Designing a minibinder for an RNA polymerase sigma subunit

The surface in question belongs to the RNA polymerase sigma subunit of Aureicoccus marinus, or possibly one domain of it. It is mostly helical, with aromatic and aliphatic side chains set among lysines and arginines. The binder is an acidic 74-residue chain, modelled as two helices joined by an aspartate-rich loop.

Target sequence: MPLDDQRLMQEFTSSGSREVFSLIYQRNHQDLFRFVTWLSGDSELARDITQNVFLKVFRKPQLFDPNKSLKVWLFSIAKNQWKNEIRYHSLRQVEQSAESWSTLEVEEPLFNAKKNLVQKALNRLSFDHKEVVLLKYSNNLTIAEISDYLECSEGTVKSRLFYALKKLREEIAQQS

Starting binder sequence: SDESAEEMRDRMEEVMDEFDEELQYAFAKIFGGDDDDDDDDDDDDDTSDDEIERFIEILVRIMDRFDEIEDEYQ

The two are predicted to dock like this:
Amino acid sequence: MPLDDQRLMQEFTSSGSREVFSLIYQRNHQDLFRFVTWLSGDSELARDITQNVFLKVFRKPQLFDPNKSLKVWLFSIAKNQWKNEIRYHSLRQVEQSAESWSTLEVEEPLFNAKKNLVQKALNRLSFDHKEVVLLKYSNNLTIAEISDYLECSEGTVKSRLFYALKKLREEIAQQS
Amino acid sequence: SDESAEEMRDRMEEVMDEFDEELQYAFAKIFGGDDDDDDDDDDDDDTSDDEIERFIEILVRIMDRFDEIEDEYQ
Repeated sequence: MPLDDQRLMQEFTSSGSREVFSLIYQRNHQDLFRFVTWLSGDSELARDITQNVFLKVFRKPQLFDPNKSLKVWLFSIAKNQWKNEIRYHSLRQVEQSAESWSTLEVEEPLFNAKKNLVQKALNRLSFDHKEVVLLKYSNNLTIAEISDYLECSEGTVKSRLFYALKKLREEIAQQS
Repeated sequence: SDESAEEMRDRMEEVMDEFDEELQYAFAKIFGGDDDDDDDDDDDDDTSDDEIERFIEILVRIMDRFDEIEDEYQ
């Protein structure tokens, strides 16, 4: 059974089949939820954004460019919604008190020290470095797909990955 | 020169490509390795230590290769 995401999206766009949509959801929702959880640091928000992304897929599947990656499209929708949430919260925070969203660290639960070491090192990277490492190595996006997602050249993606890996190694060494 | 810098970058990309699958696998085990495990294991076993050490070893090998390449182009 050929179950590639591009064929599933073409079939859903033409048929509206709920069964085809369910397959698209089942194949993609966990990766998206995990990525958005990382972006937001908030699993409840990540759940809401994930649901809204798939609602958009259900309502407007024709917006998907079949020459591009479905994962890139899903992740781009989610990042844009997350950015809008940050802007909305920042406006309300300016009226009440000044707190930085970037200083919210995810504290590790009861893990062994070495597992926390890599997670802590990742969380100490800049947003751009952490993002590209997770896209490439946790979500298996190609350089071309990351270039599409970030809207920058493939050369920029490669340079950022190189520097991100150097920084990650340095952060791990500093914690040991 | 511009040709030397591009040559160095191409060689570093080859190193990254060489380790891509190992990094992806190690990363998945550290951050997303609960898909095929039983529900009673919550990532607290000794194999997690081995996965972290493997990830660190891969990074060290990559950085050693980068250092060798940079030294060739000084």

Every structure and outcome here is a computed prediction, and no affinity has been measured. Each round makes a substitution in the baseline, the best design so far, and the variant replaces it only if it fares better.

Round 1. Problem: The starting design has no reliable placement on the target, so F31, in the binder's first helix, has no known partners. What affinity change is expected for F31H? Solution: A predicted decrease. The variant cannot be placed reliably either, so no contacts explain the loss.

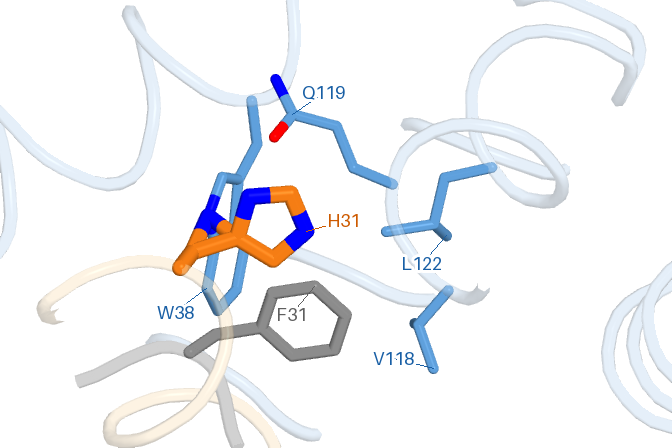
Binder substitution F31H with target W38, V118, Q119 and L122; in close-ups the old side chain is gray, the new one orange and the target's residues blue. Each close-up shows one of several predicted models, with close polar atoms joined by dashes; the text follows the consensus of the predictions, so the two can differ.

Round 2. Problem: Binder L23, in the same helix, also lacks defined contacts. If L23G were the only difference from the baseline, would binding remain the same? Solution: No, it is predicted to decrease, and the placement stays uncertain. Glycine removes a nonpolar side chain and tends to loosen helices, and either effect could contribute.

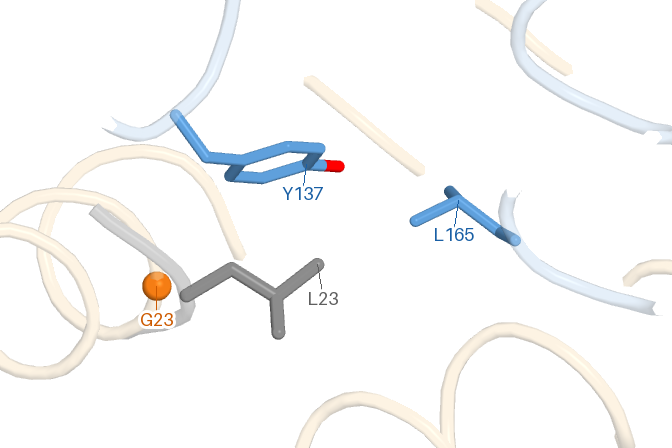
Binder substitution L23G with target Y137 and L165.

Round 3. Problem: Binder E13 lies earlier in the first helix, with no established partner. Would you expect E13R to destabilise the complex? Solution: Yes, the complex is likely destabilised. Reversing the charge yields no dependable binding arrangement, leaving the cause open.

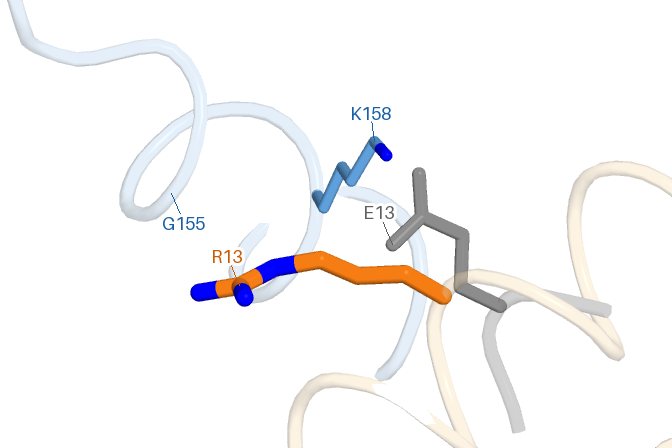
Binder substitution E13R with target G155 and K158.

Round 4. Problem: Binder M16 sits about a turn further on, its contacts equally uncertain. Is M16N worth pursuing for binding? Solution: No, it is predicted to bind worse, again without a clear docking position. Asparagine is shorter, more polar and less suited to a helix than methionine, which may account for this.

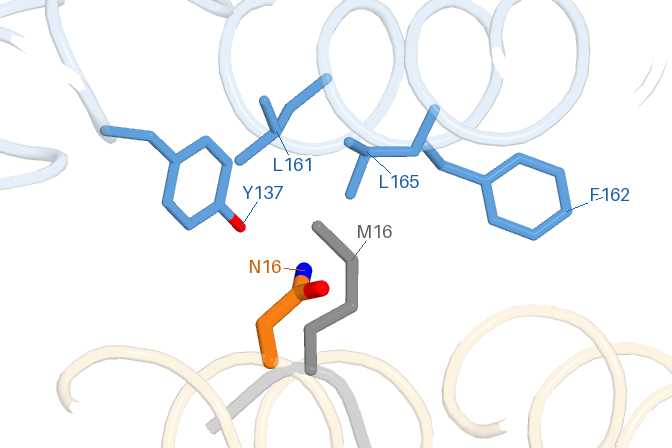
Binder substitution M16N with target Y137, L161, F162 and L165.

Round 5. Problem: The baseline is still the starting design, in which binder L23 has no assignable contacts. Predict the effect of L23S on complex formation. Solution: It is predicted to be disfavoured, and no trustworthy interface emerges. Taken with the glycine result, this suggests that the position needs leucine's nonpolar bulk.

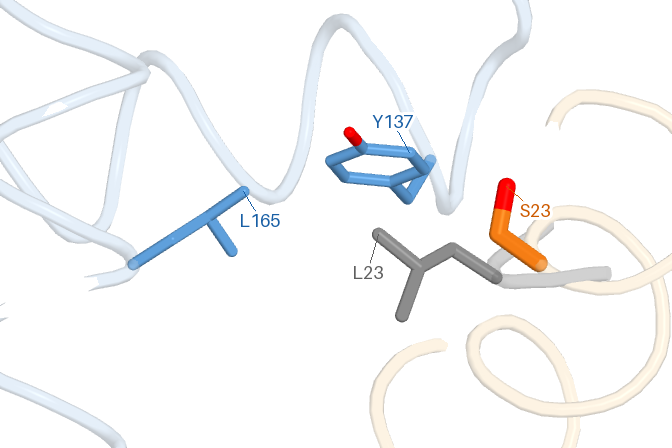
Binder substitution L23S with target Y137 and L165.

Round 6. Problem: Binder E13 remains without a known partner. Would E13F strengthen the grip on the target? Solution: Yes, predicted binding is far stronger, and E13F enters the baseline. The binder now takes a well-defined position, with F13 lying against target K158 and S159. A flat ring can rest along the hydrocarbon part of a lysine, which plausibly anchors this end of the helix.

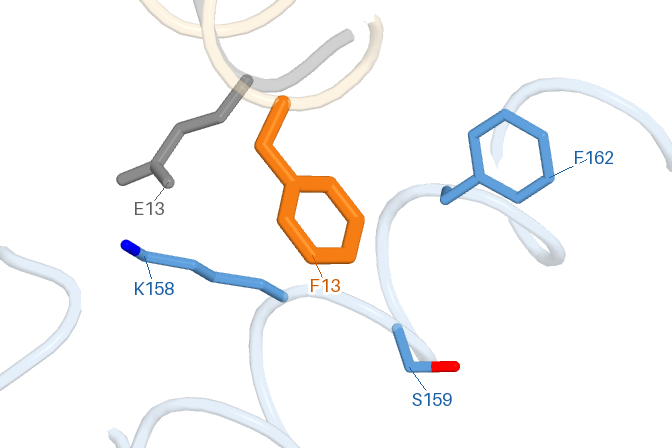
Binder substitution E13F with target K158, S159 and F162.

Round 7. Problem: Binder I30, near the end of the first helix, touches target V118. What is the expected affinity change for I30H? Solution: A large predicted decrease. The binder loses its defined position, probably because a polar ring is a poor replacement for isoleucine against a valine.

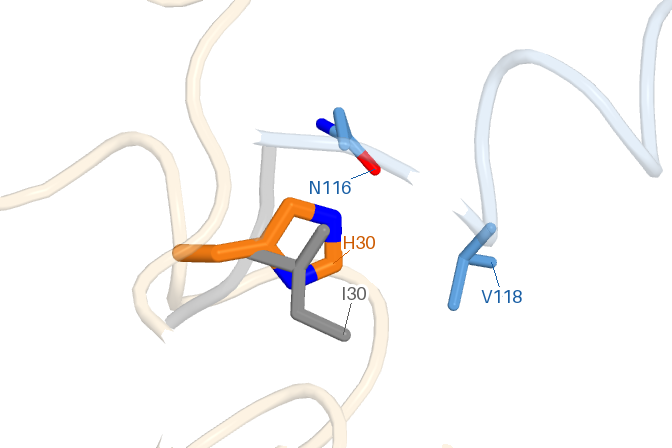
Binder substitution I30H with target N116 and V118, the variant laid onto the earlier design's pose.

Round 8. Problem: Binder F55, in the second helix, rests against target V118 and L168. With F55Y as the only difference, would binding remain the same? Solution: No, it is predicted to fall sharply, and the docking becomes unreliable. Tyrosine adds only a hydroxyl, so this nonpolar spot may have little room or tolerance for an extra polar group.

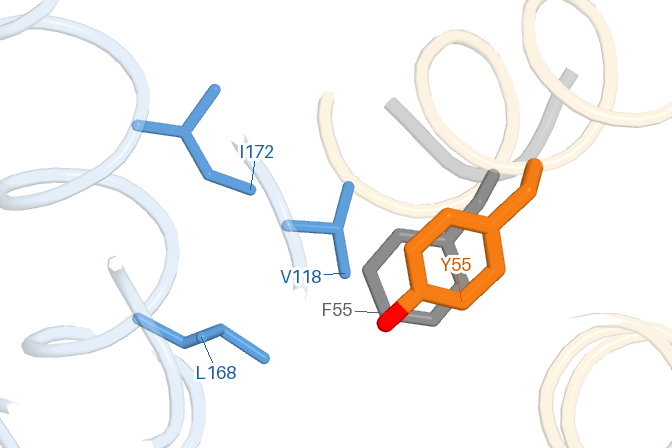
Binder substitution F55Y with target V118, L168 and I172.

Round 9. Problem: Binder F13 lies against target K158 and S159. Would you expect F13M to destabilise the complex? Solution: Yes, the complex is likely much less stable. No convincing placement survives. Methionine is hydrophobic too, but its flexible chain may be unable to supply the broad face of a ring.

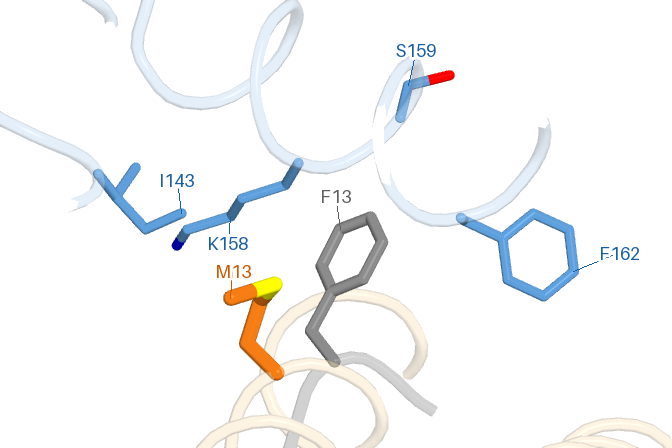
Binder substitution F13M with target I143, K158, S159 and F162.

Round 10. Problem: Binder M63, in the second helix, nestles against target L165, K166 and R169. Is M63Q worth pursuing for binding? Solution: No, it is predicted to bind worse. Q63 loses L165 and only grazes K166 and R169. Binder Q24 gains a hydrogen bond to target N140, but this apparently cannot make up for the lost nonpolar packing.

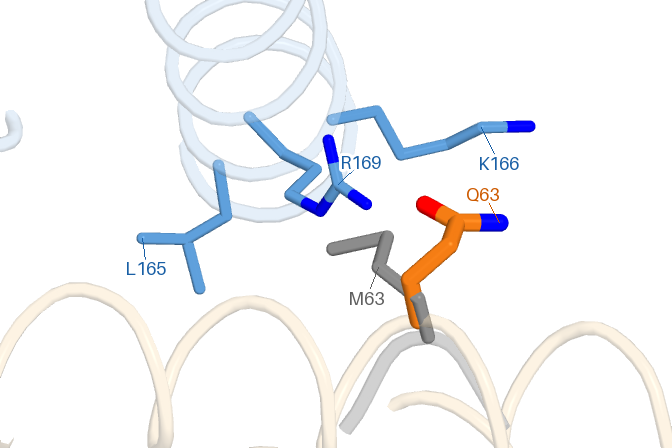
Binder substitution M63Q with target L165, K166 and R169.

Round 11. Problem: Binder F13 still meets target K158 and S159. Predict the effect of F13L on complex formation. Solution: It is predicted to be strongly disfavoured, with the binder's position again in doubt. Leucine, methionine, glutamate and arginine all trail phenylalanine here, which points to aromatic shape mattering beyond hydrophobicity alone.

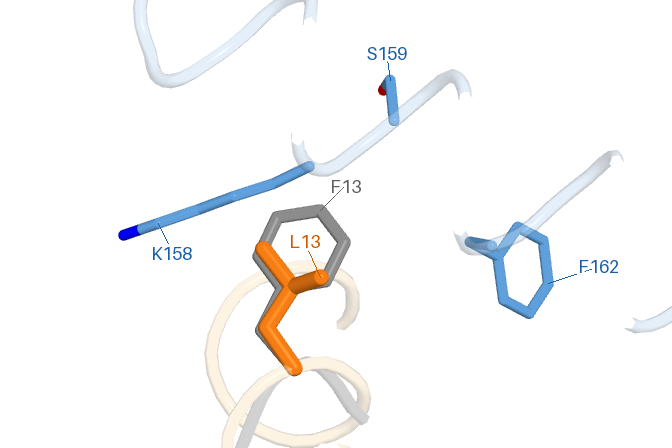
Binder substitution F13L with target K158, S159 and F162.

Round 12. Problem: Binder D34, in the loop, makes no lasting contact with the target. Would D34L strengthen the grip? Solution: Yes, predicted binding is stronger, and D34L joins E13F in the baseline. L34 settles against target F33, T37 and W38, and its backbone hydrogen-bonds to target R34. Nearby, binder I30 gains packing and a backbone hydrogen bond with target Q119, while the backbone of binder F31 bonds to W38. Leucine probably suits this aromatic patch better than a charged aspartate and helps hold the loop in place.

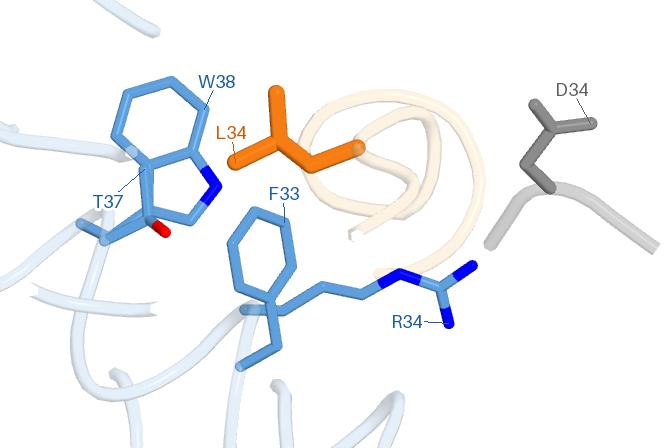
Binder substitution D34L with target F33, R34, T37 and W38, the old binder laid onto the new pose.

Round 13. Problem: Binder F31 now touches target W38, V118, Q119 and L122, with a backbone hydrogen bond to W38. What affinity change is expected for F31H in this baseline? Solution: A large predicted decrease. H31 contacts target R34 and W38 and hydrogen-bonds to W38 and S138, but leaves V118, Q119 and L122. Binder I30 loses target Q119 and binder G32 loses its bond to target R34, although binder D49 and I52 pick up contacts with target lysines. The new polar interactions seem a poor exchange for phenylalanine's hydrophobic fit.

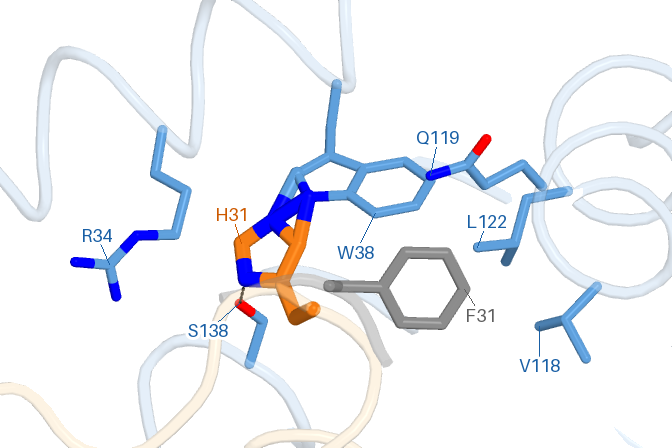
Binder substitution F31H with target R34, W38, V118, Q119, L122 and S138.

Round 14. Problem: Binder F66, late in the second helix, lies against target F162 and K166. With F66D as the only difference, would binding remain the same? Solution: No, it is predicted to drop steeply. D66 still touches F162 but loses K166, forming no salt bridge with it. Other contacts shift: binder F13 trades target S159 for I143, for example, and binder L23 loses target L165. A small charged group probably cannot cover the surface that the ring does.

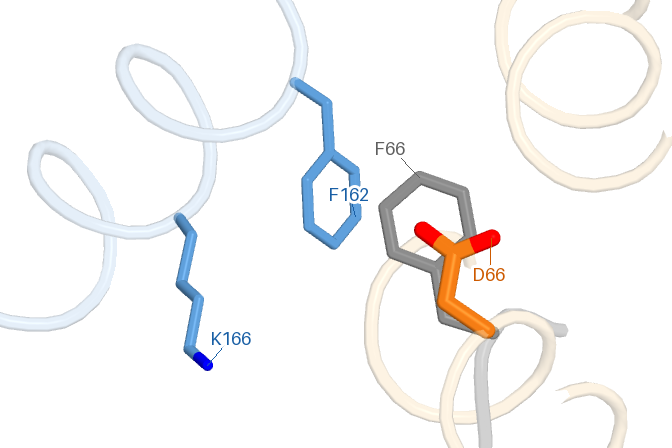
Binder substitution F66D with target F162 and K166.

Round 15. Problem: Binder F55 remains against target V118 and L168. Would you expect F55W to destabilise the complex? Solution: Yes, it is likely destabilised by a wide margin, and no dependable placement remains. Tryptophan, like tyrosine, is larger than phenylalanine and carries a polar group, consistent with a snug nonpolar site.

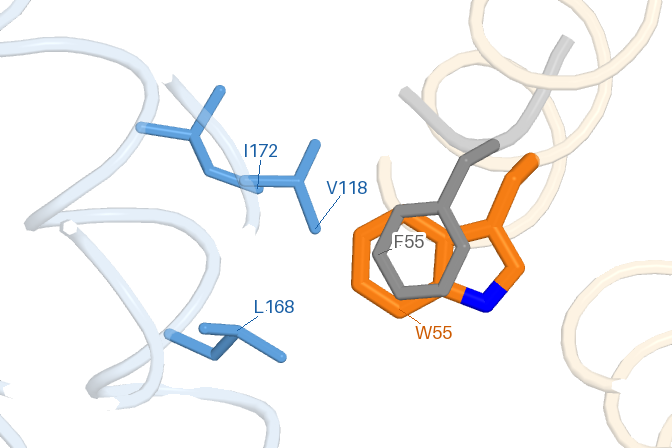
Binder substitution F55W with target V118, L168 and I172.

The best design overall is E13F+D34L. It has a confidently modelled interface and is predicted to bind far better than the start.

Final binder sequence: SDESAEEMRDRMFEVMDEFDEELQYAFAKIFGGLDDDDDDDDDDDDTSDDEIERFIEILVRIMDRFDEIEDEYQ

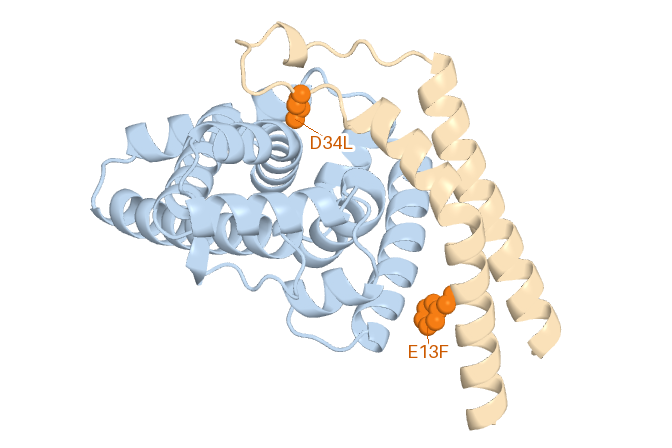
The whole final complex, with the target pale blue, the binder pale orange and the side chains that differ from the start as orange spheres.

For this target, the predictions favour nonpolar side chains of well-matched shape on both binder helices and early in the loop. On the first helix, they favour phenylalanine at 13 against target K158 and S159, isoleucine at 30 against V118, and phenylalanine at 31 among W38, V118 and L122. Binder M16 and L23 also appear worth keeping: both meet target L165 in the final model, though their replacements were tried only while the placement was uncertain.

In the loop, leucine at binder position 34 suits target F33, T37 and W38. On the second helix, the preferred residues are phenylalanine at 55 against target V118 and L168, methionine at 63 against L165, K166 and R169, and phenylalanine at 66 against F162 and K166. Modelled salt bridges from binder D20 to target K136 and binder D44 to target K114 accompany this packing, but their contribution is untested.

The predictions argue against polar or charged replacements at the nonpolar positions, even beside a target lysine or arginine. They also disfavour shrinking binder position 23, giving up the ring at 13, or enlarging the ring at 55.